# Nanobody design review: a Rickettsia TfoX/Sxy family protein

The target is a TfoX/Sxy family protein from Rickettsia.

Target sequence: MFGGYGIYKGGVMIGIIKSNELYFKSDLSTYEYFQSFGSEPFVYQSKGKLVTLSYWKVLSEIMEDQELLGKWFKLALNAAINSQKKK

Starting nanobody sequence: QVQLQESGGGLVQAGGSLRLSCAASGSGYRIVAMGWYRQAPGKEREFVATITSGGRTDYADSVKGRFTISRDNAKNTVYLQMNSLKPEDTAVYYCAVLVLSRYSPDYGINYWGQGTQVTVSS

A model of the two together, with the target as the first chain:
């Protein structure tokens, strides 16, 4: 447990909230786009090492721009749906 | 390829202080977190503290209030200020750095230092 909250749409987890920070689901098709803004994946410690999850920080500049936020949300939703299909 | 150079270990009396440093060098890797782990003889390596590139920190309960982690992003250097040291803090302290894999940025790679000995005498 990360001590945070999951964000769901249509039964799939599209994001994480931890310590007042929002993270959106990524996949191989979206990570470069998120990274181009200077975003980084969620990090936590587990089993004696540092670990990343495929959820990338929604920067304040994205939160303040409705068009960008909507695009990041749509990308996260698609990434979450595609990830669920693999299982 | 990330190379880690730890420093600052040594022998100190209980109640004393030490400051560990770990500098990361190499080509332009994206470091997303740095931290410290420790291993006492006969025990498993345990988490001490971590700091993300964005400044979020986390601490093991056994060191909260006594240890402070910080970093200088420009120098890719992490520091561990250890105050109010106890004999139980005696261990080899390892620097850990998490970098993003260029082939799968959702999968980070841990790099480890060689360790620096901290010995706290009573």

All structures and binding effects described here are computed predictions, not experimental measurements.

## CDR3 and CDR2 along the target's strands

Next to the starting design, which is the first baseline, the G108Y variant is predicted to bind worse. Binder Gly108 hydrogen-bonds through its backbone to target Thr52, whereas tyrosine rests against target Val51 and Thr52 without that bond. Gains elsewhere do not compensate, which suggests that glycine's small size or flexibility suits this approach to the strand.

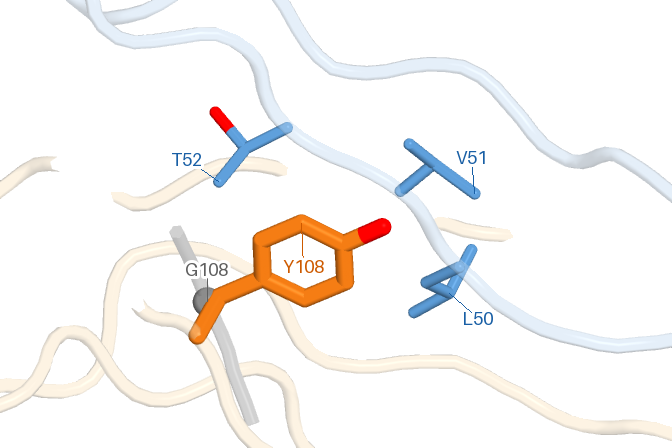
G108Y near target Leu50, Val51 and Thr52, with the old binder laid onto the new pose, the old side chain gray, the new one orange and target residues blue. The close-ups each come from a single predicted structure, whose polar contacts are dashed; a bond that most other predictions lack is treated as absent in the text.

In our computational screen, R56N+R102P+N110L is predicted to weaken binding greatly. In the baseline, binder Arg56 and Asn110 hydrogen-bond to the backbone of target Val43 and Leu50, respectively, while binder Arg102 only grazes target Tyr31. The variant cannot be placed reliably, so lost bonds and a proline-constrained CDR3 are only possible causes.

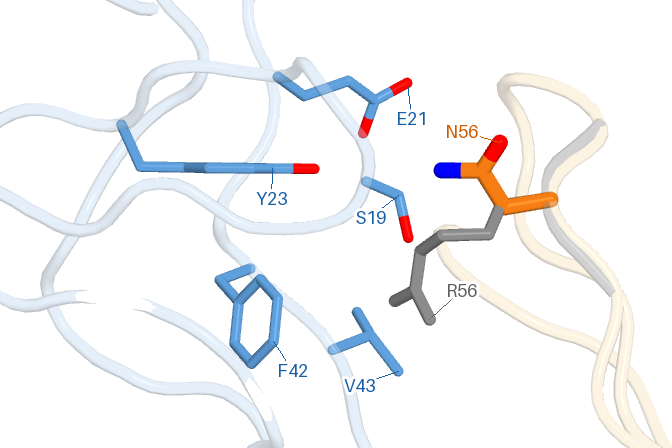
R56N near target Glu21, Tyr23 and Val43, with the variant laid onto the earlier pose.

S53W+P105A+G108L is likely to be very detrimental to binding relative to the baseline. It alters binder Ser53 and Gly108, which hydrogen-bond to target Glu40 and Thr52, respectively, and binder Pro105, which lies against target Tyr31. No dependable pose emerges, though crowding where small residues once sat is plausible.

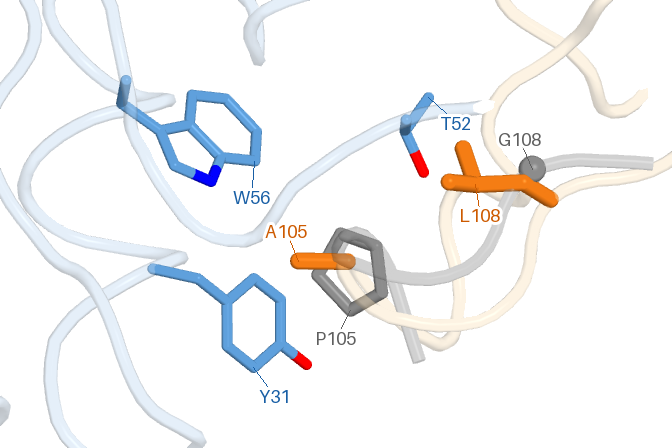
P105A+G108L near target Tyr31, Thr52 and Trp56, overlaid on the earlier pose.

Predicted engagement of the target wanes sharply with R56G+L98M+G108I. Glycine removes the binder side chain that bonds to target Val43, methionine replaces a leucine nestled against target Val43, Leu50 and Thr52, and binder position 108 again gains bulk. The new geometry is uncertain, and no single swap can be blamed.

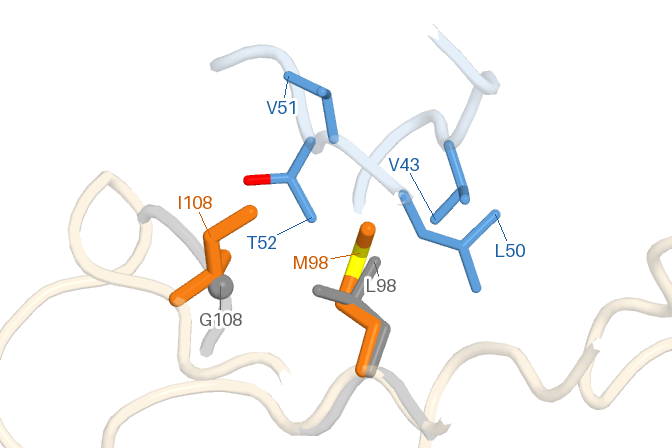
L98M+G108I near target Val43, Leu50, Val51 and Thr52, overlaid on the earlier pose.

The L98F swap is roughly neutral for modelled affinity. Phenylalanine keeps the leucine's contacts and adds target Val51, but the backbone bond from binder Gly108 to target Thr52 disappears. The gain and loss may cancel, and the starting design remains the baseline.

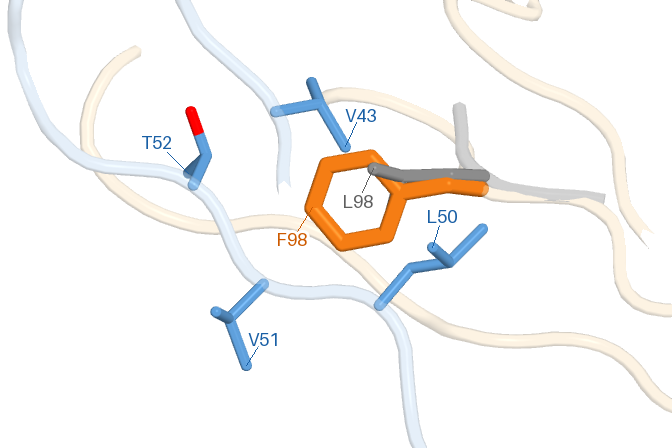
L98F beside target Val43, Leu50, Val51 and Thr52.

## Where CDR1 and CDR3 meet the target

With V32I+D106L+I109L in place, the binder is predicted to outbind the baseline. Binder Asp106 hydrogen-bonds to target Ser26 and Thr52, whereas Leu106 lies against target Asp27, Leu28 and Tyr31. Binder Ile32 keeps the valine's contacts with target Glu40, Pro41 and Val43, and binder position 109 makes no lasting contact either way.

Leucine plausibly suits the nonpolar surfaces of target Leu28 and Tyr31, although its effect is not isolated. All three swaps carry forward.

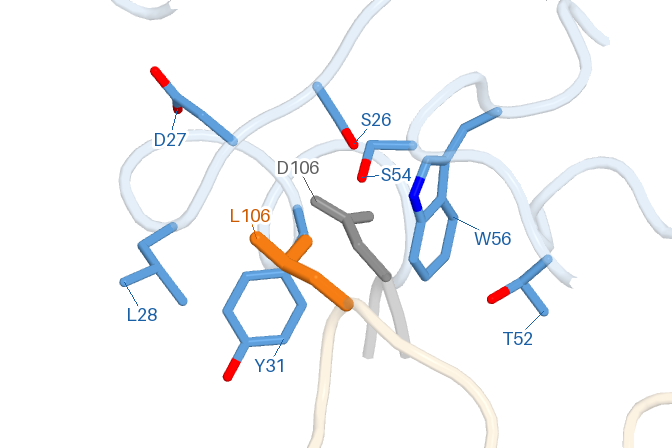
D106L among target Ser26, Asp27, Leu28, Tyr31 and Thr52.

Next to this new baseline, I32Y+G54Q+G108P is predicted to bind far worse. Binder Tyr32 gains a hydrogen bond to target Gln35 but keeps only Pro41 of its former partners, and binder Gln54 adds bonds to target Gly38 and Glu40. Proline, which has no backbone NH, loses the bond to target Thr52, and binder Arg30 loses a salt bridge with target Glu40. The losses apparently outweigh the new bonds.

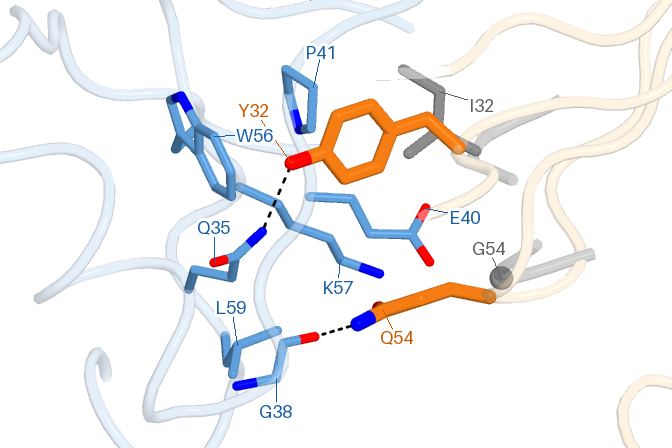
I32Y+G54Q near target Gln35, Gly38, Glu40 and Pro41.

In the screen, L98I is predicted to strengthen binding. Isoleucine gives up target Val43 but stays against Leu50, Val51 and Thr52, while binder Arg56 gains a salt bridge with target Glu21. Branching closer to the backbone may fit this strand better, or the benefit may be indirect. Ile98 joins the baseline.

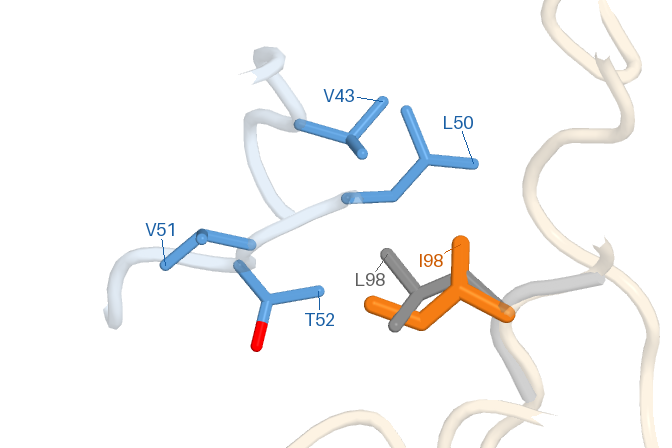
L98I beside target Val43, Leu50, Val51 and Thr52.

I32V+I98L+L106D is likely to be strongly detrimental to binding. These swaps restore starting residues: binder Val32 loses target Glu40, binder Leu98 regains target Val43, and binder Asp106 leaves the patch around target Leu28 and merely brushes Ser54. Only I109L remains of the earlier changes, so it seems insufficient to explain their benefit.

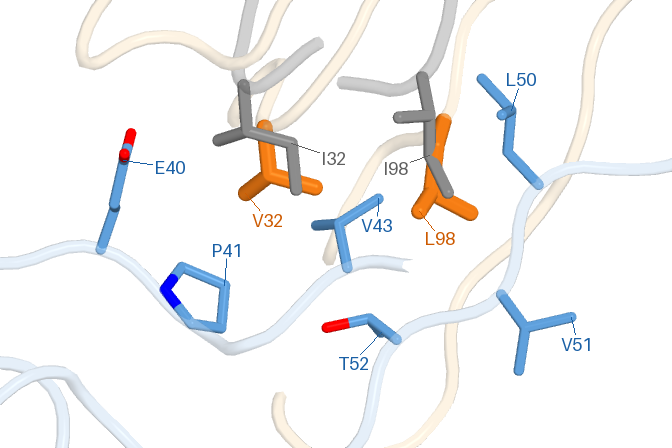
I98L+I32V near target Glu40, Pro41, Val43 and Leu50.

Modelled engagement of the target declines with G108Q. Glutamine touches and hydrogen-bonds to target Thr52 in place of the glycine's backbone bond, but binder Ile98 loses that threonine and binder Leu106 loses target Asp27. As with tyrosine, a side chain here seems to disturb how CDR3 sits.

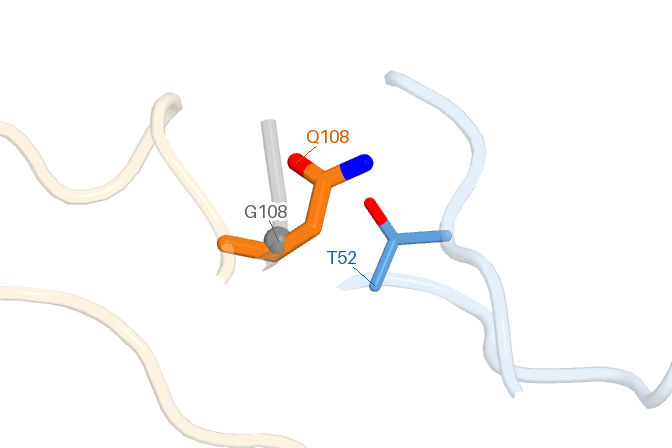
G108Q beside target Thr52.

## The Glu40 loop and the surface facing CDR3

The R30Y+L106E+Y107D swaps reduce predicted affinity. Binder Arg30 forms a salt bridge with target Glu40 and bonds to the backbone of target Gly38 and Ser39, while tyrosine only skims this area. Binder Glu106 loses the leucine's close packing, and binder Asp107 has no steady partner. Removing a positive charge and adding negative ones may suit a surface bearing target Asp27 and Glu40 poorly.

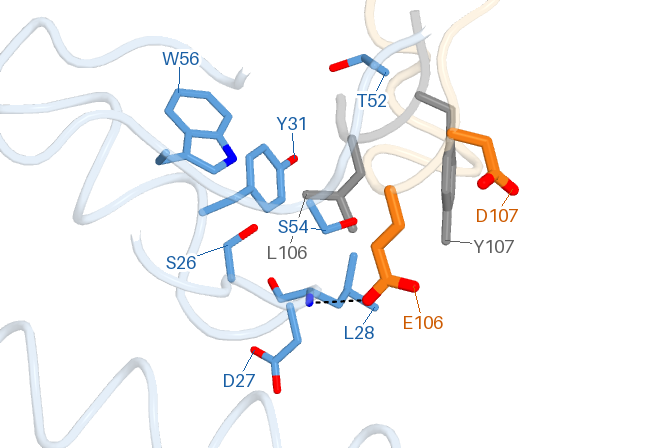
L106E+Y107D near target Asp27, Leu28, Tyr31 and Thr52.

With R30F+Y107R+N110P in place, the binder is expected to fall far short of the baseline. Phenylalanine cannot reproduce the salt bridge to target Glu40, nor can proline donate a hydrogen bond to the backbone of target Leu50. Binder Tyr107 has only a glancing contact to lose. These explanations are tentative because the variant has no trustworthy pose.

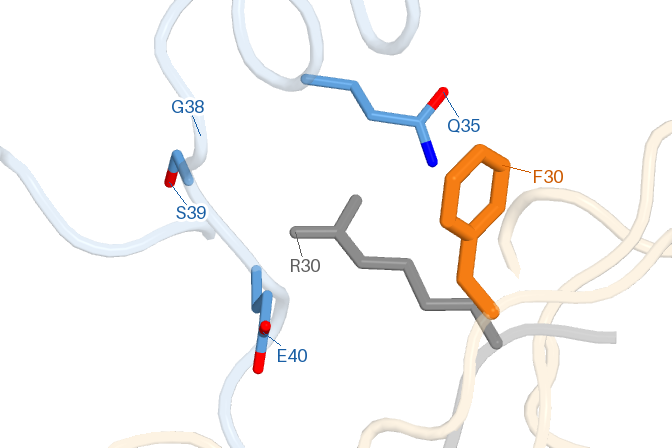
R30F near target Gln35, Gly38, Ser39 and Glu40.

Compared with the baseline, R30Y+R56L+I98V is predicted to bind worse. Replacing the binder's arginines removes the salt bridges to target Glu40 and Glu21, and the shorter binder Val98 reaches target Leu50 but no longer Val51 or Thr52. Both charge pairing and reach may matter.

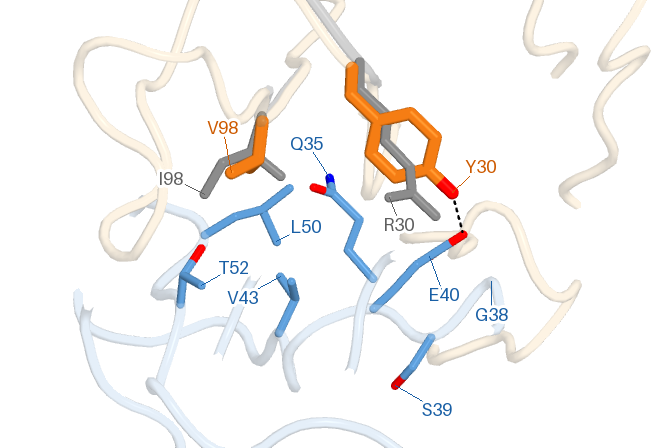
I98V+R30Y near target Gln35, Glu40, Leu50 and Thr52.

Our screen predicts that Y107L leaves binding about unchanged. Both side chains only brush target Thr52, which fits a minor role for this position. The baseline keeps its tyrosine.

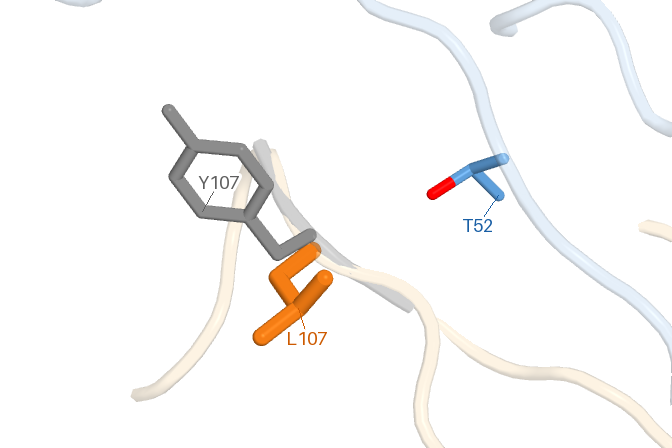
Y107L beside target Thr52.

A33V+P105L+G108R is likely to harm binding severely relative to the baseline. Binder Ala33, Pro105 and Gly108 meet target Val43, Tyr31 and Thr52, respectively, and each becomes larger. Crowding is a reasonable guess, but the modelled complex is too uncertain to show it.

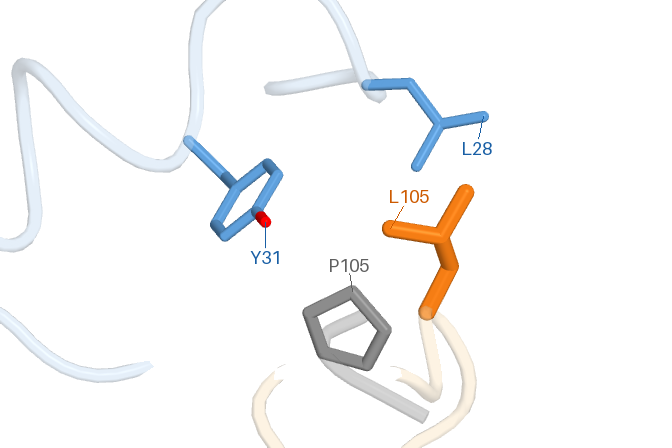
P105L near target Leu28 and Tyr31, overlaid on the earlier pose.

## CDR2 and the Val43 strand

Predicted engagement of the target intensifies with T50Y+L100I+Y103R. Binder Thr50 hardly reaches target Leu50, whereas tyrosine lies against target Tyr44, Gln45 and Leu50 and hydrogen-bonds to the backbone of target Val43. Binder Ile100 keeps the leucine's contacts with target Pro41 and Trp56, and binder position 103 has no stable contact before or after.

Tyrosine's ring and hydroxyl offer the most visible explanation, but that swap is not tested alone. All three enter the baseline.

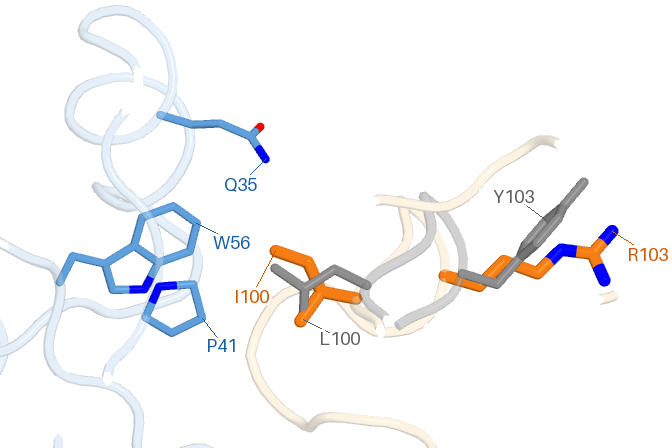
L100I+Y103R with target Gln35, Pro41 and Trp56.

The S53G+R56K+N110D swaps greatly reduce computed affinity. Binder Lys56 pairs with target Glu21 and avoids the arginine's closeness to the like-charged target Lys18, but loses the bond to the backbone of target Val43. Binder Asp110 loses the bond to the backbone of target Leu50. Binder Gly53 still bonds to target Glu40, now through its backbone, while binder Arg30 loses its salt bridge there. The new charge pair apparently cannot repay these losses, and the baseline stands.

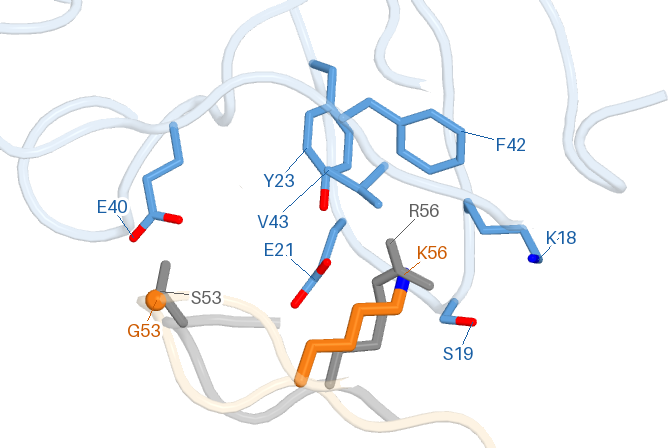
R56K+S53G near target Lys18, Glu21, Glu40 and Val43.

## The interface as a whole

The best design carries V32I+T50Y+L98I+L100I+Y103R+D106L+I109L. It is predicted to bind far better than the start, and its interface is modelled with confidence.

Final sequence: QVQLQESGGGLVQAGGSLRLSCAASGSGYRIIAMGWYRQAPGKEREFVAYITSGGRTDYADSVKGRFTISRDNAKNTVYLQMNSLKPEDTAVYYCAVIVISRRSPLYGLNYWGQGTQVTVSS

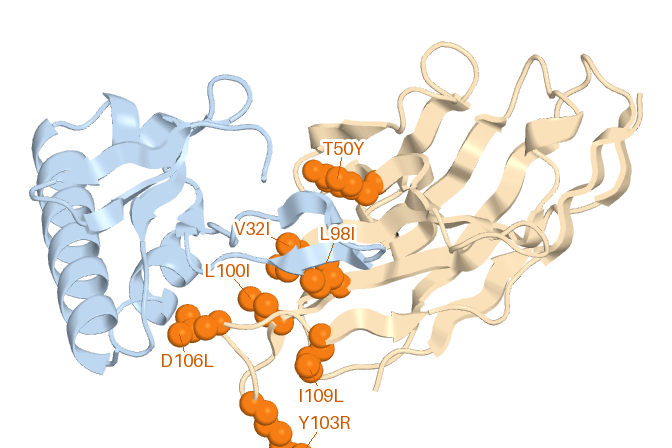
The final complex, with the target pale blue, the binder pale orange and side chains that differ from the start as orange spheres.

The predictions favor well-fitted nonpolar packing: binder Ile98 against target Leu50 to Thr52, binder Pro105 and Leu106 around target Tyr31, and binder Ile32 and Ile100 around target Pro41. Binder Tyr50 adds a ring and a hydrogen bond along the target's Val43 strand. Of the retained swaps, only L98I shows a benefit on its own. Binder Tyr37, Phe47 and Trp112 cover the region of target Gln45 and Lys49 but are never varied.

The predictions also favor keeping the binder's polar anchors: a positive Arg30 and a hydrogen-bonding Ser53 at target Glu40, Arg56 and Asn110 as donors to the target backbone, and Gly108 against target Thr52. They argue against a larger residue at binder position 108, where every variant fares worse. On the weaker evidence of combined swaps, they also discourage an acidic residue at binder position 106, an aromatic one at 30, and replacing Arg56 or Asn110.